A glutamate on one of the target's helices sat at the center of this site, met by both chains of an antibody Fv. The target was an HTH arsR-type domain-containing protein from Lactobacillales. All structures and outcomes here were model predictions, and none was tested experimentally.

Target sequence: MTYESYAKIAKALSEPKRVKILDMLSCGEMCACDILEHFDFTQPTLSHHIKVLTEAGMVTSEKKGTWHHYSLNEETAKQYIQETVHLLTHAADCICIKEGNKTDKTNLGVLQ

Starting Fv: VH: QVQLQQSGAELVKPGASVKLSCKASGYTSTGYSFYWVKQRPGQGLEWIGEIFPKYGETNFNEKFKSKATLTVDKSSSTAYMQLSSLTSEDSAVYYCTRPGSGGYWGQGTLVTVSA VL: DIQMTQSPASLSVSVGETVTITCRASENIDNRLAWYQQKQGKSPQLLVYAASNLADGVPSRFSGSGSGTQYSLKINSLQSEDFGSYYCQHHRSFPRTFGGGTKLEIK

Structure prediction before any mutation:
């Protein structure tokens, strides 16, 4: 995962409505029709939010009959969780260590 | 199979409160709102409000905002509606329903407010 | 609040006839409308979602149509099991609201 791809996911998650859509999809695949029943926004607005999520790789789409069905991309979600843990915790491969700086693990809060 | 099982009939006195329950099964309840609907005898349907289980986010018909309190217990997949300061106008069947193309409704709970 | 004006309020018809029930929304609801059937003493049952899509298990003699502020439910070749009450409901905005209902009686 690159800094660019990580940042794109983070930007996609910066909108509370998109976070709610992901939360709904964490419970299973949903059609656009069912998602819309939980919001006041229009179908074009839903399509925009889904596009942001799919371009970030967090959501997959499949057309089934009249309606698009959306699913959480579990592989991307797993990678994002793992990279978030890596970026926010002290690690042996810290970028500062490659520049000769010593990182003291005894001062780092335990997240692992 | 998706099911919404509601609590049994209630006979209550004016001024009291009652708490109705709606247990969801056959699906992951945190992905869908619970809607509540009122139907007085011989009358139409009124949408009371909704609760989304994750953070308890609610939306109400303003007519019911001071009458109804919505809560959810995610661990038991059970939604609750408390009706306060009951009057004879609150005598009705109350339904819980899941929004969407599946069309799932509970069996309804009859509330009778009688002196 | 979006108001749903449903007509007719009641209708007496014979088996085999074709029935049309209408709902008018006070503003554009972008096809975010459902139709429900309620038989005496039972919970409502979904017939149509998103204005024109039949719910699973609903006979093809039922159909929904319309757009904007005007919507219809049509029942072709009415069967004896079709009598009861019919309601429209929008989900365009909060609060959701129902139409006043149509009582369908067998003549």
């Amino acid at each position: 995962m690159t800094y660019e791809s990580y940042a794109k996911i983070a930007k996609a998650l910066s909108e509370p409505k998109r976070v709610k859509i992901l939360d709904m999809l964490s419970c299973g695949e949903m059609c656009a029709c069912d998602i819309l029943e939980h919001f006041d926004f229009t179908q074009p607005t839903l399509s925009h939010h889904i596009k942001v999520l799919t371009e970030a790789g967090m959501v997959t789409s499949e057309k089934k009959g009249t309606w698009h069905h959306y699913s959480l991309n579990e592989e991307t979600a797993k990678q994002y969780i793992q990279e978030t843990v890596h970026l926010l915790t002290h690690a042996a491969d810290c970028i500062c260590i490659k520049e000769g700086n010593k990182t003291d693990k005894t001062n780092l809060g335990v997240l692992q | 199979q998706v099911q919404l099982q509601q609590s049994g009939a209630e006979l209550v006195k004016p001024g009291a409160s009652v708490k109705l329950s709606c247990k969801a099964s056959g699906y992951t309840s945190t992905g869908y709102s619970f809607y509540w609907v009122k139907q007085r005898p011989g009358q139409g349907l009124e949408w009371i409000g909704e609760i989304f289980p994750k953070y308890g986010e609610t939306n109400f018909n303003e007519k019911f905002k001071s009458k109804a309190t919505l809560t959810v217990d995610k661990s038991s997949s059970t939604a609750y509606m408390q009706l306060s300061s009951l009057t004879s106008e609150d005598s009705a069947v109350y339904y819980c329903t899941r929004p969407g193309s599946g069309g799932y409704w509970g069996q309804g709970t009859l509330v009778t407010v009688s002196a | 609040d979006i108001q749903m004006t449903q007509s007719p309020a009641s209708l007496s018809v014979s088996v085999g006839e074709t029935v049309t029930i209408t709902c008018r929304a006070s503003e554009n609801i972008d096809n975010r409308l459902a139709w429900y059937q309620q038989k005496q003493g039972k919970s409502p049952q979904l017939l149509v979602y998103a204005a024109s899509n039949l719910a699973d298990g609903v006979p093809s003699r039922f159909s929904g149509s319309g757009s904007g502020t005007q919507y219809s439910l049509k029942i072709n070749s009415l069967q004896s099991e079709d009598f009861g009450s019919y309601y429209c409901q929008h989900h365009r905005s909060f609060p959701r609201t129902f139409g006043g209902g149509t009582k369908l009686e067998i003549k």

Binder residues carry H: for the heavy chain or L: for the light, and target residues have no prefix. Numbering is sequential along each chain and follows no antibody scheme. Each candidate was built on and compared with the working design, the best so far.

H:T28Y replaced a CDR-H1 threonine that rested against Cys27. With this mutation, predicted affinity held about steady. Tyrosine lay against the same cysteine, so its ring apparently added little, and threonine stayed.

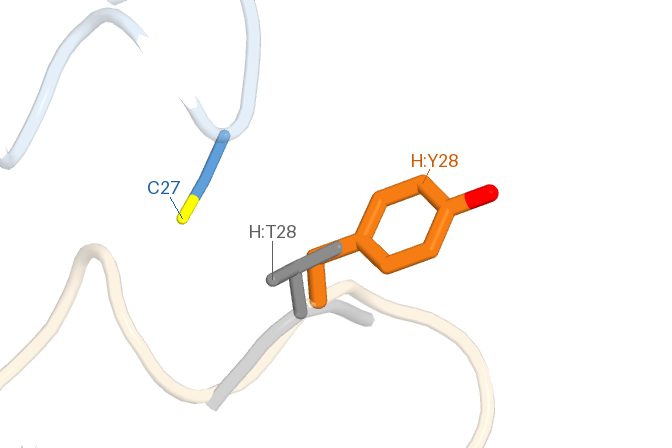
H:T28Y beside Cys27, with the old side chain gray, the new one orange and the target blue. Each close-up shows one of several predicted models, with close polar atoms joined by dashes; the text counts only contacts that most of the models share.

H:G31F + L:F94V changed a CDR-H1 glycine that grazed Met24, Cys27, Met30 and His38, and a CDR-L3 phenylalanine that lay against Phe39 and Asp40, its backbone hydrogen-bonding to the latter. The call was that predicted binding fell sharply. No reliable complex emerged, leaving crowding at the glycine and loss of the light-chain ring as possible causes.

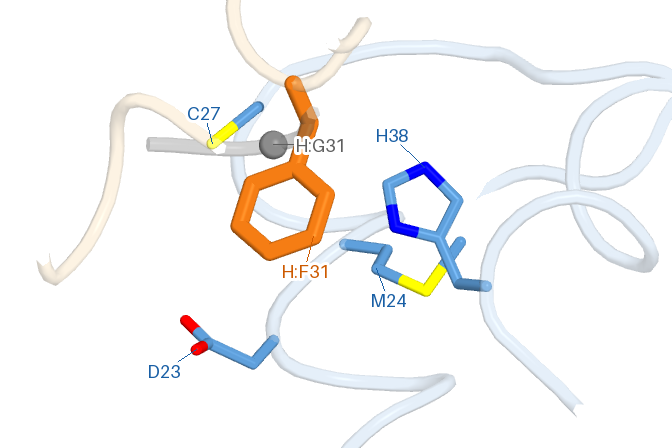
H:G31F with Asp23, Met24, Cys27 and His38.

H:F52Q + L:N53S + L:F94L altered L:Phe94 again, along with a CDR-H2 phenylalanine nestled against Lys20, Met24 and His38 and a CDR-L2 asparagine that skimmed Thr66 and Trp67. Due to these mutations, the modelled interaction was severely undermined. The Fv could not be placed with confidence, plausibly because two aromatic contacts went at once.

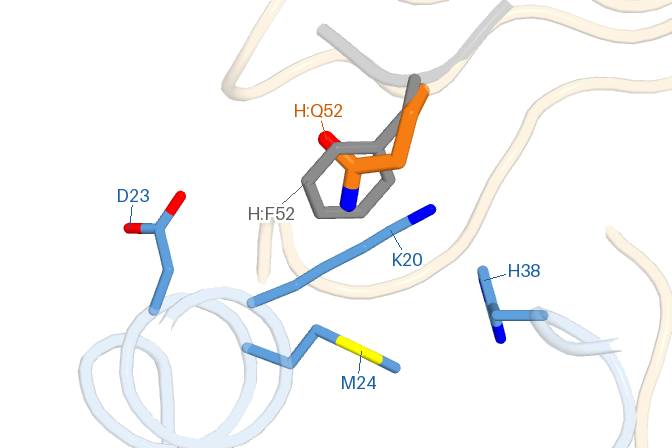
H:F52Q laid onto the working design's pose, with Lys20, Asp23, Met24 and His38.

H:Y32A removed a CDR-H1 ring that leaned on Met30 and His38. Through this change, predicted affinity fell. Alanine scarcely reached His38, H:Thr28 lost its packing against Cys27, and H:Pro99 lost its own against Glu37. H:Ser33 now bonded to His38 through its side chain instead of its backbone. The tyrosine probably positioned its neighbors as well as covering the target, and it was retained.

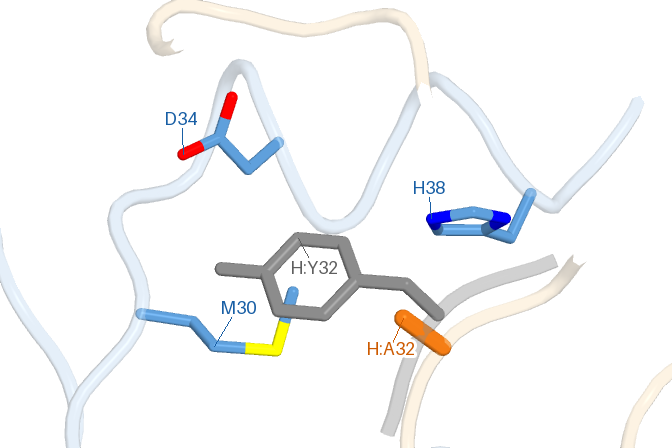
H:Y32A with Met30, Asp34 and His38.

H:S33T + L:N53V + L:R96W changed the asparagine near Trp67 and two polar contacts. The backbone of H:Ser33 had bonded to His38, while L:Arg96 in CDR-L3 had bonded to the Glu37 backbone and formed a salt bridge with Asp40. The prediction put binding far down. There was no dependable pose to inspect, though tryptophan's lack of charge may have contributed on this acidic patch.

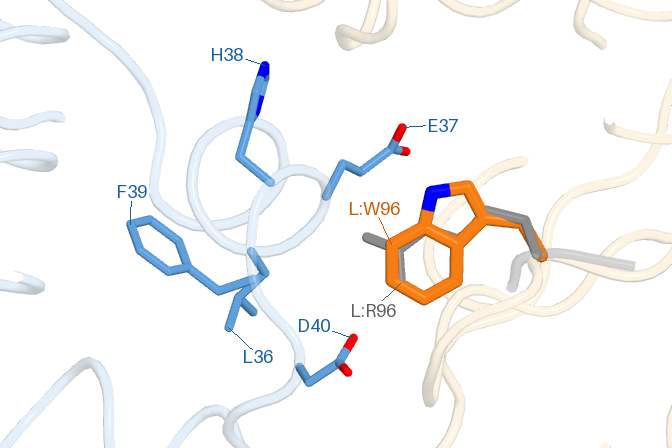
L:R96W laid onto the working design's pose, with the stretch from Leu36 to Asp40.

L:D30G + L:F94K replaced a CDR-L1 aspartate that brushed Thr42 and the ring beside Phe39 and Asp40. The pair greatly weakened the computed interaction, and the binding geometry became uncertain. Lysine might have seemed a natural partner for Asp40, but any attraction apparently failed to offset the lost ring or a looser CDR-L1.

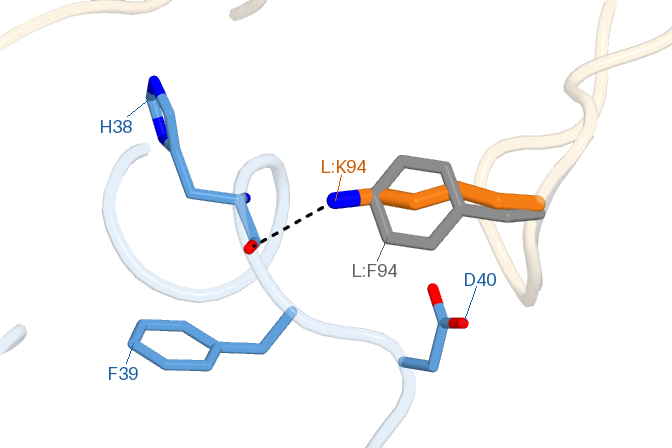
L:F94K with His38, Phe39 and Asp40.

H:F52L changed only the phenylalanine lying against Lys20, Met24 and His38. With leucine there, predicted affinity dropped steeply, and no convincing pose remained. Hydrophobicity alone therefore seemed insufficient, and the patch probably needed the reach and flat face of the ring.

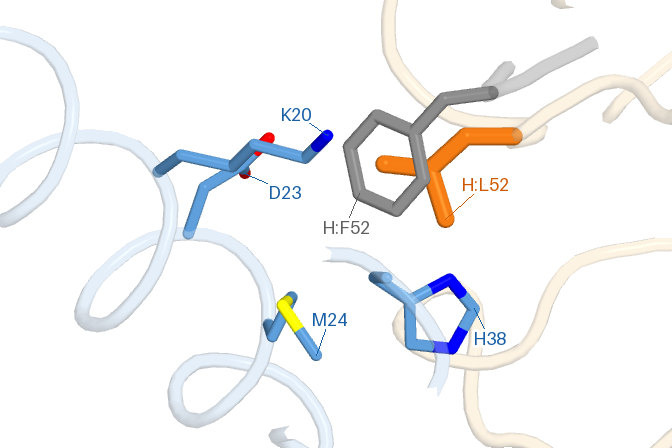
H:F52L with Lys20, Asp23, Met24 and His38.

H:F52W + H:S101W + L:A50W put tryptophan in place of that same phenylalanine, a CDR-H3 serine that bonded to Asp34 through backbone and side chain, and a CDR-L2 alanine touching Trp67. The forecast was much weaker binding. The model settled on no clear arrangement, perhaps because at least one position lacked room for an indole.

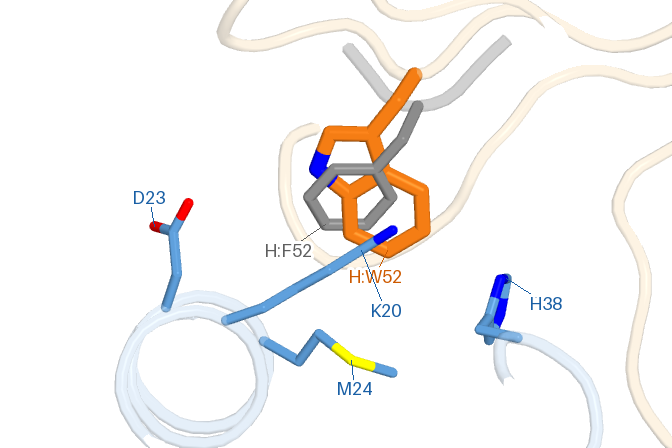
H:F52W with Lys20, Asp23, Met24 and His38.

H:S33A + L:Y49S trimmed the serine bonded to His38 and a framework tyrosine that covered Cys33 and Trp67. Owing to these mutations, the predicted interaction was weakened. Alanine kept only a glancing contact with His38, and the new serine found no lasting partner. Either loss could have been responsible, and the starting Fv remained the working design.

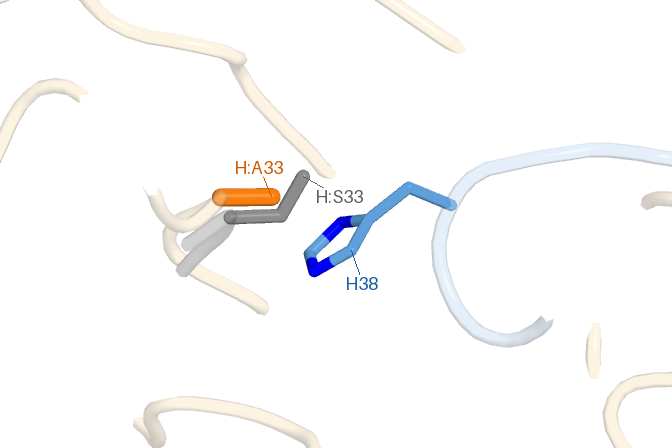
H:S33A beside His38.

L:R32Q + L:S93R replaced a CDR-L1 arginine that lay against Leu36 and bonded to the backbones of Leu36, Phe39 and Phe41, plus a CDR-L3 serine at the fringe of Asp40. With the binder so modified, predicted affinity rose, and this became the working design. Glutamine kept the Leu36 packing and the Phe41 bond, L:Arg93 hardly met Asp40, and H:Pro99 gained packing against His38. With hydrogen bonds lost, the contacts did not readily explain the gain.

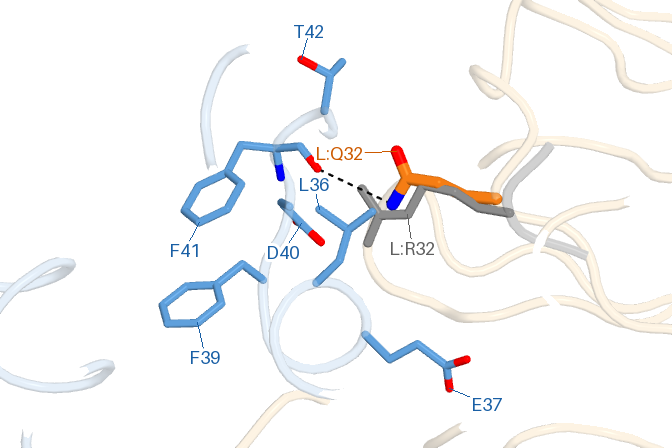
L:R32Q with Leu36, Glu37, Phe39, Asp40, Phe41 and Thr42.

H:S33L + H:P99Y enlarged two neighbors of His38, the serine bonded to it and the CDR-H3 proline pressed against it. Here the call was a large drop in predicted binding. No trustworthy pose was found, possibly because the space around the histidine was too tight.

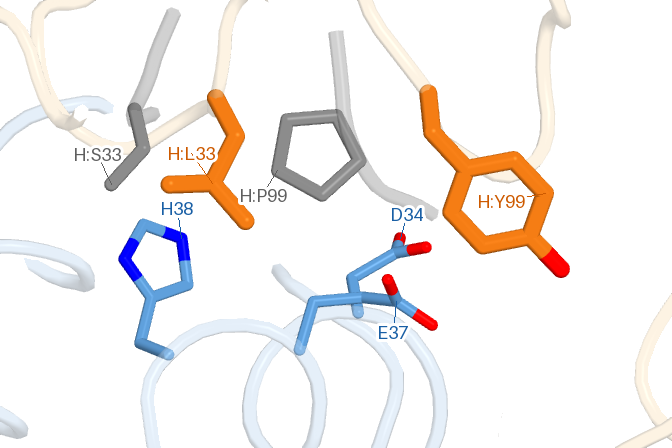
H:S33L + H:P99Y with Asp34, Glu37 and His38.

H:S33F + H:F52R + L:D30E changed the serine at His38, the ring against Lys20, Met24 and His38, and the aspartate that by now rested on Thr42. Together they badly undermined the modelled interaction, leaving no well-defined complex. Losing H:Phe52 might have sufficed, especially as arginine would bring positive charge near Lys20, but the causes were not separated.

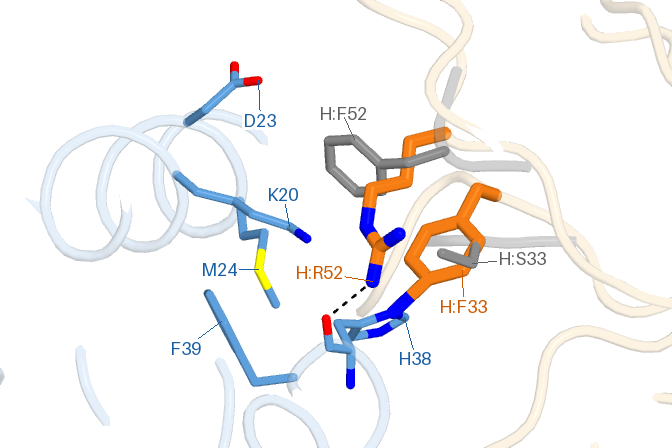
H:F52R + H:S33F with Lys20, Asp23, Met24, His38 and Phe39.

H:K54S shortened a CDR-H2 lysine that lay against Asp23 and formed a salt bridge with it. Through this single mutation, predicted affinity rose, and it was carried forward. Serine hydrogen-bonded to the same aspartate. A short side chain may have been cheaper to immobilize and desolvate than a flexible, charged one.

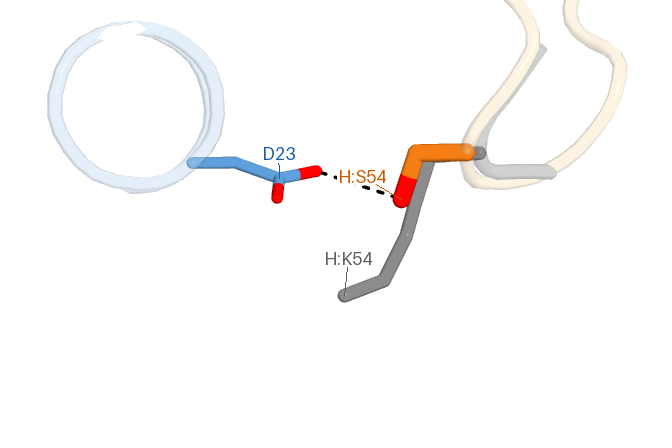
H:K54S beside Asp23.

H:T28Y + L:H91K + L:F94H changed the threonine on Cys27, a CDR-L3 histidine against Glu37 and the phenylalanine on Asp40. Predicted binding came out essentially flat, so the working design stood. Tyrosine made no persistent contact, while lysine kept the Glu37 packing and added a salt bridge. L:His94 preserved the packing and backbone bond to Asp40 and added a side-chain bond, and L:Arg93 settled against Asp40 too. Gains and losses may have cancelled, with histidine's ring standing in for phenylalanine's.

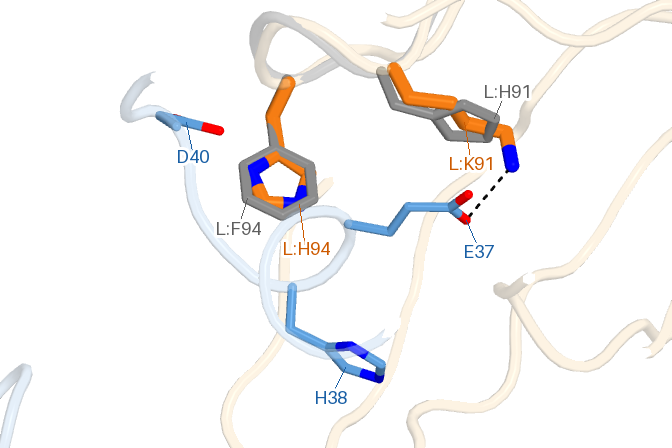
L:F94H + L:H91K with Glu37, His38 and Asp40.

L:Y49L + L:A50I + L:R92K replaced the tyrosine over Cys33 and Trp67, the alanine against Trp67, and a CDR-L3 arginine bonded to the Asp40 backbone. As a result, the computed interaction suffered heavily. No pose was secure enough to show why, although branched side chains may have fitted poorly against Trp67.

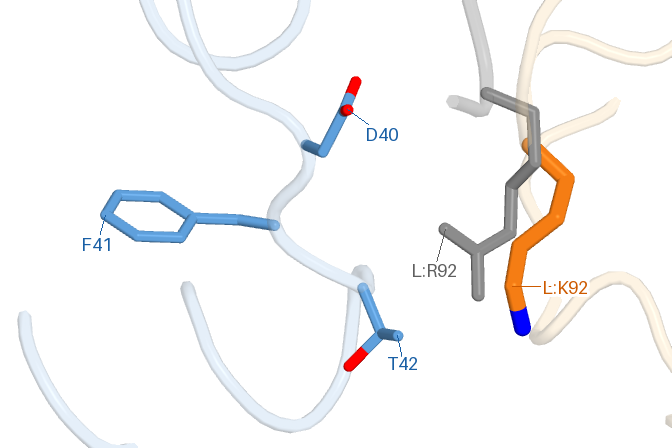
L:R92K with Asp40, Phe41 and Thr42.

H:G31S + H:Y35F + L:H91K changed the glycine loosely touching Met24 and its neighbors, a CDR-H1 tyrosine bonded to the Glu37 backbone, and the histidine against Glu37. With these mutations, predicted affinity rose, and all were kept. Serine bonded to the Met24 backbone, phenylalanine only brushed Glu37, and lysine lay along that glutamate and formed a salt bridge. H:Tyr32 gained packing and a hydrogen bond with Asp34, and the L:Gln32 bond to the Phe41 backbone was regained. The new polar contacts plausibly outweighed the lost hydroxyl, but no mutation could be credited alone, and L:H91K had also appeared in a neutral candidate.

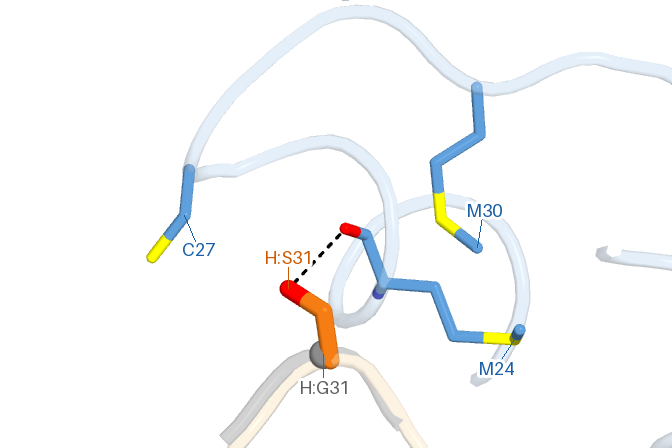
H:G31S with Met24, Cys27 and Met30.

That candidate was the best overall, carrying H:G31S + H:Y35F + H:K54S + L:R32Q + L:H91K + L:S93R, and it was predicted to bind far better than the starting Fv.

Final Fv: VH: QVQLQQSGAELVKPGASVKLSCKASGYTSTSYSFFWVKQRPGQGLEWIGEIFPSYGETNFNEKFKSKATLTVDKSSSTAYMQLSSLTSEDSAVYYCTRPGSGGYWGQGTLVTVSA VL: DIQMTQSPASLSVSVGETVTITCRASENIDNQLAWYQQKQGKSPQLLVYAASNLADGVPSRFSGSGSGTQYSLKINSLQSEDFGSYYCQHKRRFPRTFGGGTKLEIK

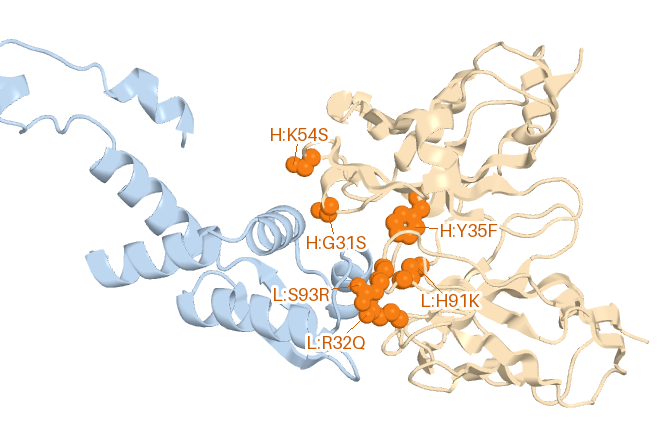
The final complex, with the target pale blue, the binder pale orange and the mutated side chains as orange spheres.

The predictions favored aromatic packing around His38, most clearly from H:Phe52, which also met Lys20 and Met24, and H:Tyr32, which also met Met30. Combined mutations suggested, less firmly, keeping H:Ser33 and H:Pro99 compact, L:Tyr49 and L:Ala50 against Trp67, and a ring at L:94 beside Asp40.

Among polar contacts, they favored a short hydrogen-bonding serine at H:54 for Asp23. As parts of combinations, they supported serine at H:31 for the Met24 backbone, glutamine at L:32 for the Phe41 backbone and lysine at L:91 for Glu37. The best design also retained H:Glu57 on Lys20, H:Gly100 on Glu37, H:Ser101 on Asp34, and L:Arg92 and L:Arg96 on the target backbone, though none was probed alone. The predictions argued against stripping the interface rings or adding bulk beside His38, and against assuming that every target carboxylate needed a salt bridge.